# A nanobody against translation initiation factor 1A

A leucine near the C-terminus of the target stood out in this site, because side chains from every CDR of the starting nanobody converged on it. The target was translation initiation factor 1A from the TACK group of archaea, possibly a single domain of it. All structures and binding effects described here came from computation, not measurement.

Target sequence: MPKRKRIEEPESEDVPLPNDEEGTMLGVIQQFLGYDRARVLCADGKIRLCRIPGKYKKRMWMRVGDVVLVAPWEFQKDSRADILFRYKGSDLQKLEKEGYLDKLKKLLEVE

Starting nanobody: DVQLQASGGGSVQAGGSLRLSCVASQNVSNFFLVGWYRQVPGSQRERVALILGGLPDYAGSVEGRFTISRDNAKNSIYLQMNNLKPEDSAVYYCRAAYEGVYWGQGTQVTVSS

Backbone model:
């Protein structure tokens, strides 16, 4: 009978999801390459050199091993992308629960 | 080059516990993936647990019983295994990914009924 909810639950921003029609996918940061770039292993199995977004790069926002959303560039789609979003722990739990991490995990199991 | 040394295996009765350790020759905070895998003869090596983006992930058969963790100060990766079952008997391997994929040499776990 819990009709009530609660309220002031912190409203986090909606977590963006990978979308094949928009050309976005998940990836994991393998290495930072200087000021505003990172090497990312992407869910399609390709490793891309990705731009870190924003004019304000706060190194504390991204770490090796973070899961990110990327959008491959229109040209050099197999080797370049932009990072659009970095997933936090709670965001990752949502992705996991809905099965979005499965393809990335399979790549990381390498056999 | 990364060297991984796994230890902590042994024989235990069903319901018992073991703690596996994996010591790395390099700073474990630089690994973008760490995990534990296991293999019985005649089967493929299977994932037991990994840490991705700071989130532990477990195979369904061990969820709730095993806990993966990482200790950067000791350059180590651990697998705490509780409530062990005979089905958990296998050689356990730690794994790390840095600029390549690296495996430990495996440690045997044998759970008797």
């Amino acid at each position: 009978m819990p009709k009530r909810k609660r309220i002031e639950e912190p409203e986090s921003e909606d977590v963006p999801l990978p979308n094949d029609e928009e050309g976005t996918m998940l990836g994991v940061i393998q290495q930072f390459l200087g000021y505003d770039r990172a090497r990312v292993l992407c869910a399609d199995g390709k490793i891309r050199l990705c731009r870190i977004p924003g004019k304000y790069k706060k190194r504390m926002w991204m770490r090796v091993g973070d899961v990110v959303l990327v959008a491959p560039w229109e040209f050099q789609k197999d080797s370049r992308a932009d990072i659009l979003f970095r997933y936090k722990g709670s965001d990752l739990q949502k992705l996991e629960k809905e099965g979005y991490l499965d393809k990335l995990k399979k790549l990381l199991e390498v056999e | 080059d990364v060297q991984l040394q796994a230890s902590g295996g042994g024989s235990v009765q069903a319901g018992g516990s073991l703690r596996l350790s994996c010591v790395a020759s390099q700073n474990v905070s630089n690994f973008f993936l760490v995990g534990w895998y296991r293999q019985v003869p005649g089967s493929q090596r299977e994932r037991v647990a990994l840490i991705l983006g700071g989130l532990p992930d477990y195979a369904g058969s061990v969820e709730g019983r095993f806990t993966i963790s990482r200790d950067n100060a000791k350059n180590s990766i651990y697998l705490q295994m509780n409530n062990l079952k005979p089905e958990d008997s296998a050689v356990y391997y730690c794994r790390a990914a840095y600029e390549g994929v690296y495996w430990g040499q495996g440690t045997q776990v044998t759970v008797s009924s």

Residues are numbered sequentially along each chain, without an antibody numbering scheme. That leucine, target L108, lay in a helical region next to strand residues V28 and V67. Binder F32, L33 and L52 rested against it, and binder R95 hydrogen-bonded to its backbone. Each step altered the best design so far.

## The strand and the tail

The first step combined F32Y in CDR1 with E99L in CDR3. Binder F32 had lain against target V28, Q30 and L108, while E99 only grazed target Q31. The prediction was that this mutant should bind more avidly than the start, and both substitutions were kept. Y32 preserved the ring's contacts and added a hydrogen bond to target Q30, while L99 brushed target Q31 and R39. Either change could have been responsible.

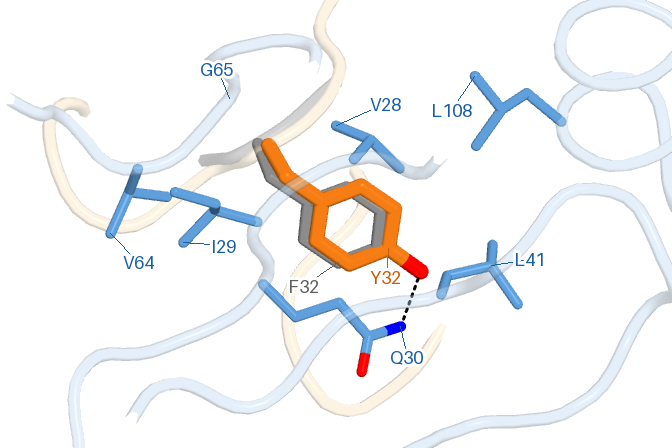
F32Y near target V28, Q30 and L108, with the old side chain gray, the new one orange and target residues blue. The close-ups each come from a single predicted structure, whose polar contacts are dashed; the discussion ignores those that don't recur across predictions.

Next, R95H replaced the CDR3 arginine that bonded to the backbone of target L108 and leaned on E109 in the tail. The models suggested that it left affinity about where it was, and it was not retained. Histidine kept the backbone bond but lost E109, which binder Y37 picked up amid other small shifts. The long, charged arginine therefore seemed dispensable.

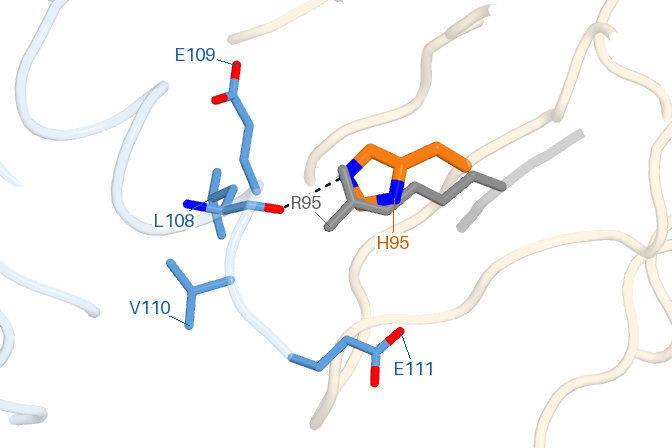
R95H beside target L108, E109, V110 and E111.

## The hydrophobic patch and its rim

L52G in CDR2 came with V101I in CDR3. Binder L52 had covered target V28, V67 and L108, whereas V101 had no lasting contact. Predicted affinity fell sharply, and the pair was discarded. The variant could not be placed reliably on the target. Removing the leucine probably left the nonpolar patch uncovered, though V101I could not be excluded as a cause.

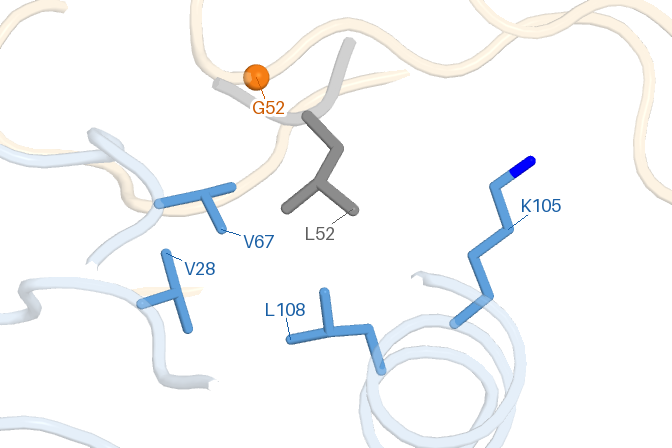
L52G overlaid on the earlier design's pose, with target V28, V67, K105 and L108.

L99W enlarged a binder residue that only skimmed target Q31 and R39. Binding was predicted to weaken, so leucine stayed. Tryptophan made fuller contact with both residues, but binder L55 lost its contact with target Q93. Bulk at one edge may have shifted the nanobody at the expense of another.

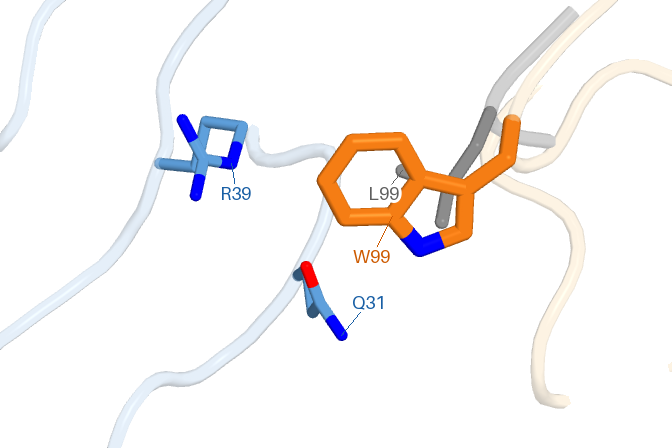
L99W beside target Q31 and R39.

L33R put a long, charged side chain where the CDR1 leucine had rested on target L108. The variant was expected to associate far less readily than the best design so far and was dropped. No dependable binding arrangement emerged. Although target E109 and E111 were nearby, the position faced a hydrophobic side chain and probably offered arginine neither room nor a suitable environment.

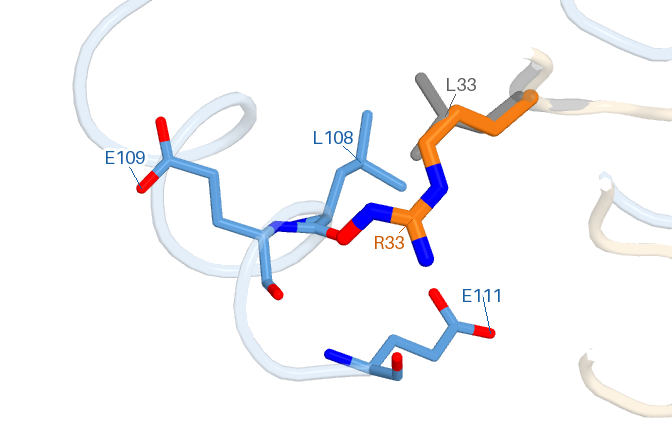
L33R near target L108, E109 and E111.

The next step paired R95M with Y98A in CDR3. Binder R95 still met target E109 and the L108 backbone, while Y98 had no consistent partner. With these substitutions, the modelled binder gripped the target better, and both were carried forward. M95 made no persistent contact and A98 merely grazed target Q30, but binder V101 and W103 now met target V110. The changes may have let the tail settle against a more hydrophobic surface, though their separate contributions were unresolved.

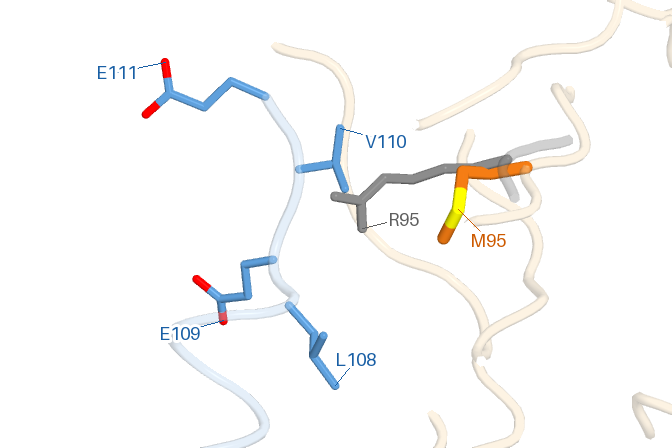
R95M near target L108, E109, V110 and E111.

## CDR2 between strand and helix

L52I and L55R were tried together. Binder L52 had contacted target V28, V67 and L108, and L55 lay along the helix at target L92, Q93 and E96. The calculations indicated that this mutant should bind much less avidly, and it was set aside. I52 only brushed target G65, V67 and L92. R55 kept L92 and Q93 but formed no salt bridge with E96. Isoleucine branches closer to the backbone than leucine and may have fitted the patch poorly, but arginine could also have contributed.

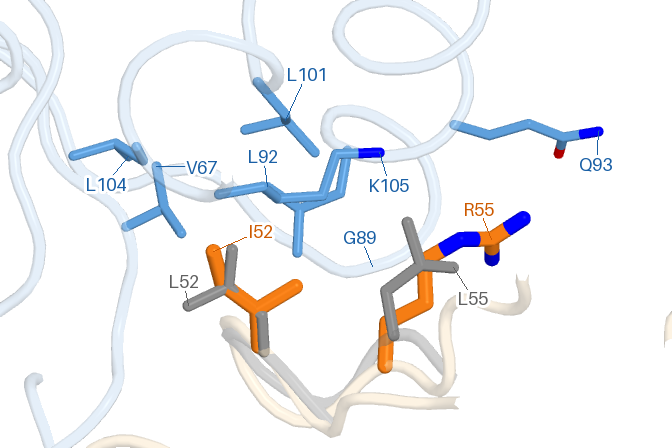
L52I and L55R with target V67, L92, Q93, L101, L104 and K105.

G53L was then paired with L55I. Binder G53 had made a backbone-to-backbone hydrogen bond with target G65, and L55 held the same helical contacts. These substitutions appeared to leave computed affinity far lower, and neither was kept. The models gave no trustworthy placement. Glycine permits close approach and unusual backbone angles, so leucine may have disrupted the pairing, although the effect of L55I was not separated.

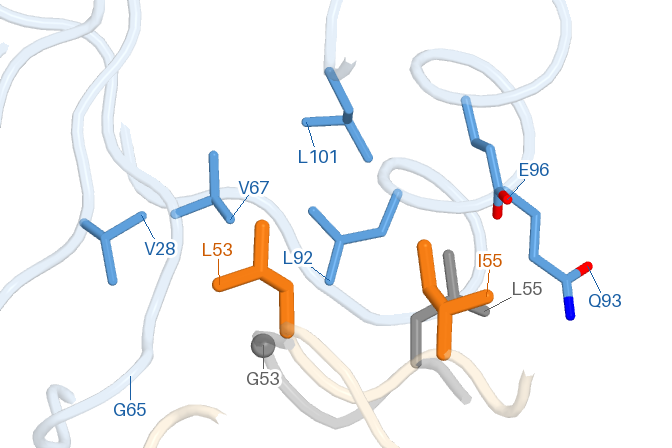
G53L and L55I with target V28, G65, V67, L92, Q93 and E96.

## The edges of the site

S29D and L99I altered light contacts, those of binder S29 with target V64 and of L99 with target Q31 and R39. Predicted affinity held roughly steady, and the best design so far remained in place. Both new residues skimmed the same partners as before. Such loose contacts probably placed little demand on exact shape.

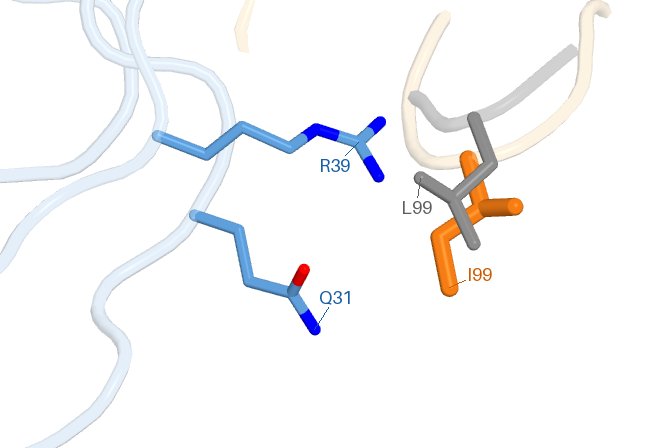
L99I beside target Q31 and R39.

L55F came with A98P. Binder L55 had rested on target L92, Q93 and E96, while A98 just reached target Q30. The forecast was for greatly weakened binding, so both were dropped. F55 retained L92 and Q93 but lost E96, and P98 had no regular contact. The ring may have suited the helix poorly, or proline may have distorted CDR3.

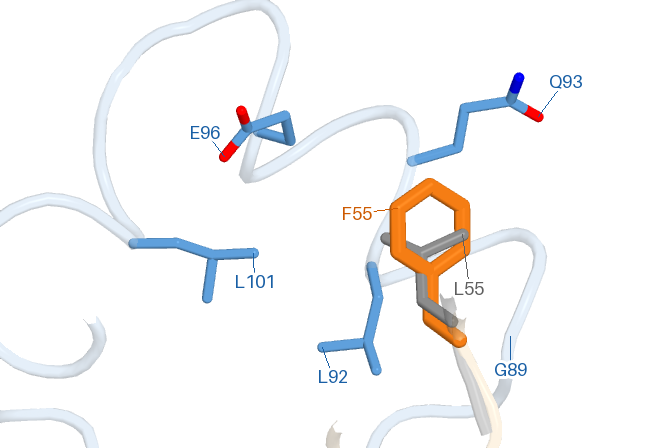
L55F with target G89, L92, Q93, E96 and L101.

## CDR1 beside target L108 and V64

L33A shortened the binder leucine that pressed on target L108. This variant was predicted to associate far more readily and became the best design so far. Alanine hardly reached L108, but its neighbors rearranged. Binder Y37 hydrogen-bonded to the L108 backbone and met target V110, while Y32 gained target L41. Y32 lost its hydrogen bond to target Q30, and L52 drew away from target V67 and L108.

The likely explanation was that leucine had crowded the interface, and alanine let the target's helix and tail sit better against the framework. That also fitted the result with arginine. A residue can touch the target and still be in the way.

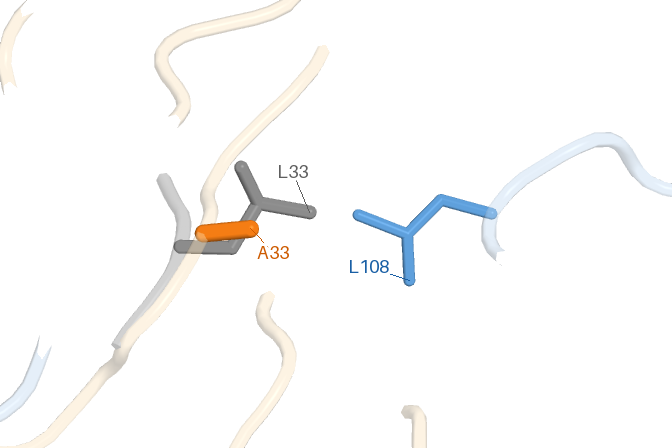
L33A facing target L108.

N30D added a negative charge where the binder's asparagine lightly touched target V64. With it, the modelled binder gripped about as well as before, and it was not adopted. Aspartate made the same glancing contact, probably staying exposed enough for its charge to matter little.

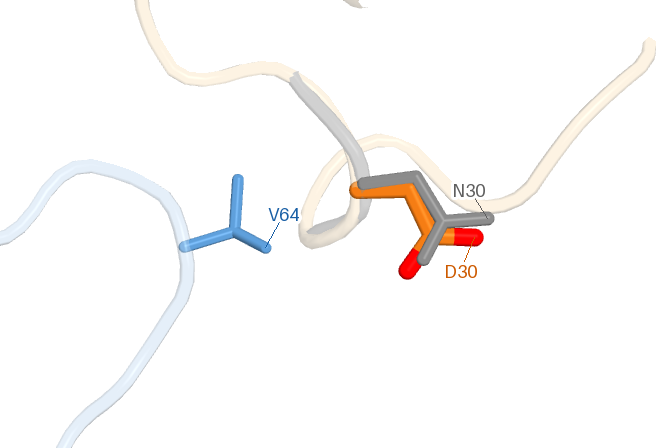
N30D beside target V64.

## The helical face and the neighboring strand

L52V shortened a binder leucine that by now lay against target V28, L104 and K105. The prediction was that the mutant should bind less avidly, so leucine remained. Valine only grazed V28 and K105 and lost L104. This substitution came alone, which made it the clearest evidence that the position needed reach as well as hydrophobicity.

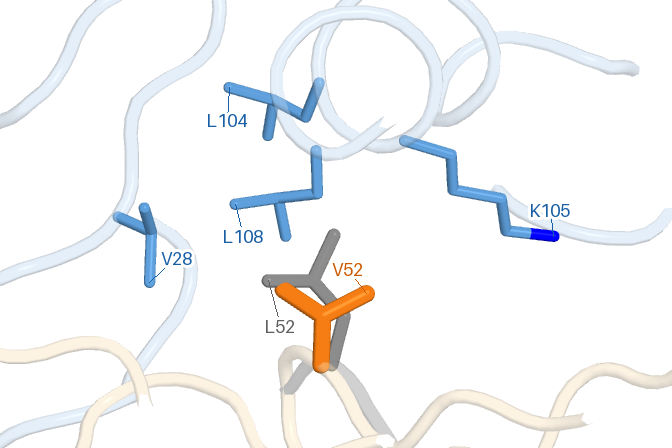
L52V with target V28, L104, K105 and L108.

L55D and L99E replaced binder leucines with acids. L55 had contacted target L92, Q93 and E96, and L99 now sat against target Q31. The pair seemed to leave predicted affinity lower and was not kept. D55 hydrogen-bonded to Q93 but gave up the leucine's packing, and E99 lost contact.

Elsewhere, binder R45 gained a salt bridge with target E111, and Y37 moved from target L108 and V110 to E109. Binder R47 lost a hydrogen bond to the target's K105 backbone. The new polar contacts apparently did not repay the losses, and an acid near target E96 may have added repulsion.

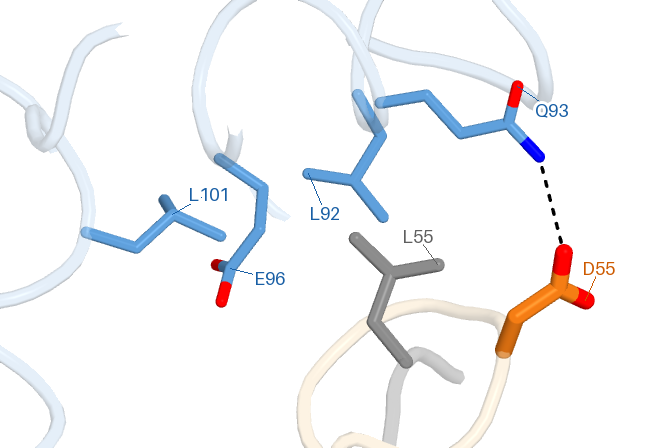
L55D with target L92, Q93, E96 and L101.

Y32G and L52F removed one aromatic ring and introduced another. Binder Y32 had spanned target V28, Q30, L41 and L108, while L52 met target V28, L104 and K105. Computed affinity fell steeply, and the pair was rejected. G32 only brushed target V64 and G65, whereas F52 added target V67, L101 and L108 to the leucine's partners. Binder Y37 and R47 again lost their bonds to the target's backbone. Losing the tyrosine was a plausible cause, but the larger F52 may also have displaced the helix.

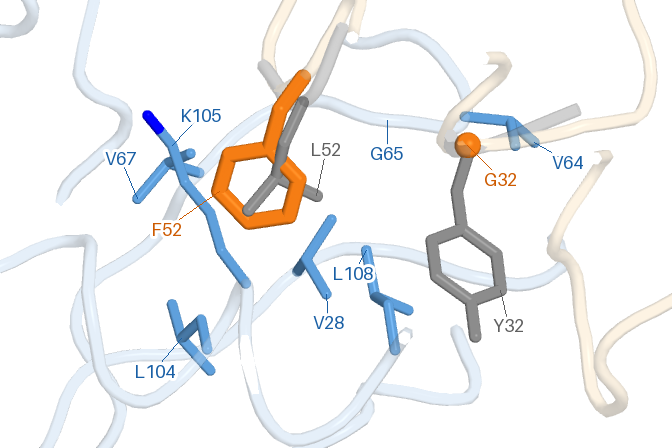
L52F and Y32G with target V28, V64, G65, V67, L104, K105 and L108.

Y32F was combined with G100S in CDR3. Binder Y32 lay against target V28, Q30, L41 and L108, and G100 had no stable contact. Binding was predicted to be essentially unchanged, and neither was adopted. F32 kept the tyrosine's partners, while S100 gained none. In this setting the ring seemed to matter more than its hydroxyl.

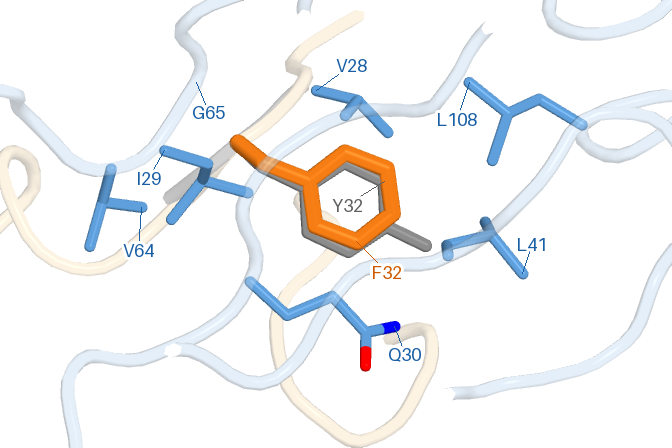
Y32F with target V28, Q30, L41 and L108.

## The whole interface

The best design overall carried F32Y, L33A, R95M, Y98A and E99L. It was predicted to bind far better than the start, with a confidently modelled interface.

Final nanobody: DVQLQASGGGSVQAGGSLRLSCVASQNVSNFYAVGWYRQVPGSQRERVALILGGLPDYAGSVEGRFTISRDNAKNSIYLQMNNLKPEDSAVYYCMAAALGVYWGQGTQVTVSS

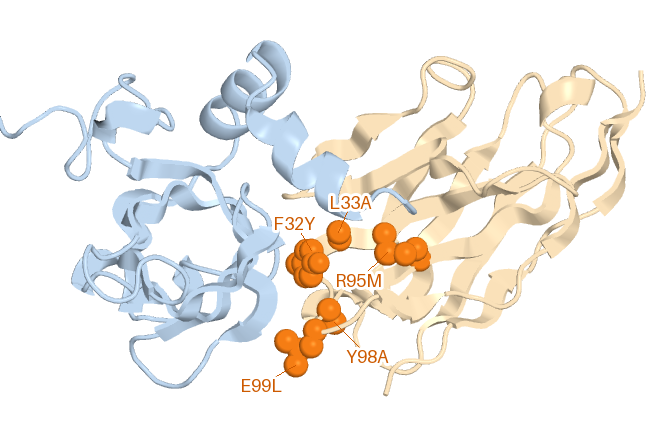
The final complex, with the target pale blue, the binder pale orange and side chains that differ from the start as orange spheres.

The predictions favored an aromatic ring at binder position 32, over target V28, Q30, L41 and L108, and a small residue at 33. They favored leucine at 52, reaching target V28, L104 and K105. No variant replacing G53 or L55 did as well, although those substitutions always came with others. Position 99 accommodated leucine or isoleucine, and positions 29 and 30 tolerated aspartate.

The rest of the modelled grip came from the framework and CDR2. Binder Y37 and R47 hydrogen-bonded to the target's backbone at L108 and K105, while Y37, R45 and W103 surrounded target V110. Binder L50 met target K105 and L108, and D57 formed a salt bridge with K105. These positions were never varied. Methionine at 95 and alanine at 98 were favored as a pair.

The predictions argued against long side chains at 33, shorter ones at 52, tryptophan at 99 and acids together at 55 and 99. Above all, they favored hydrophobic side chains of well-matched size, with room left around target L108.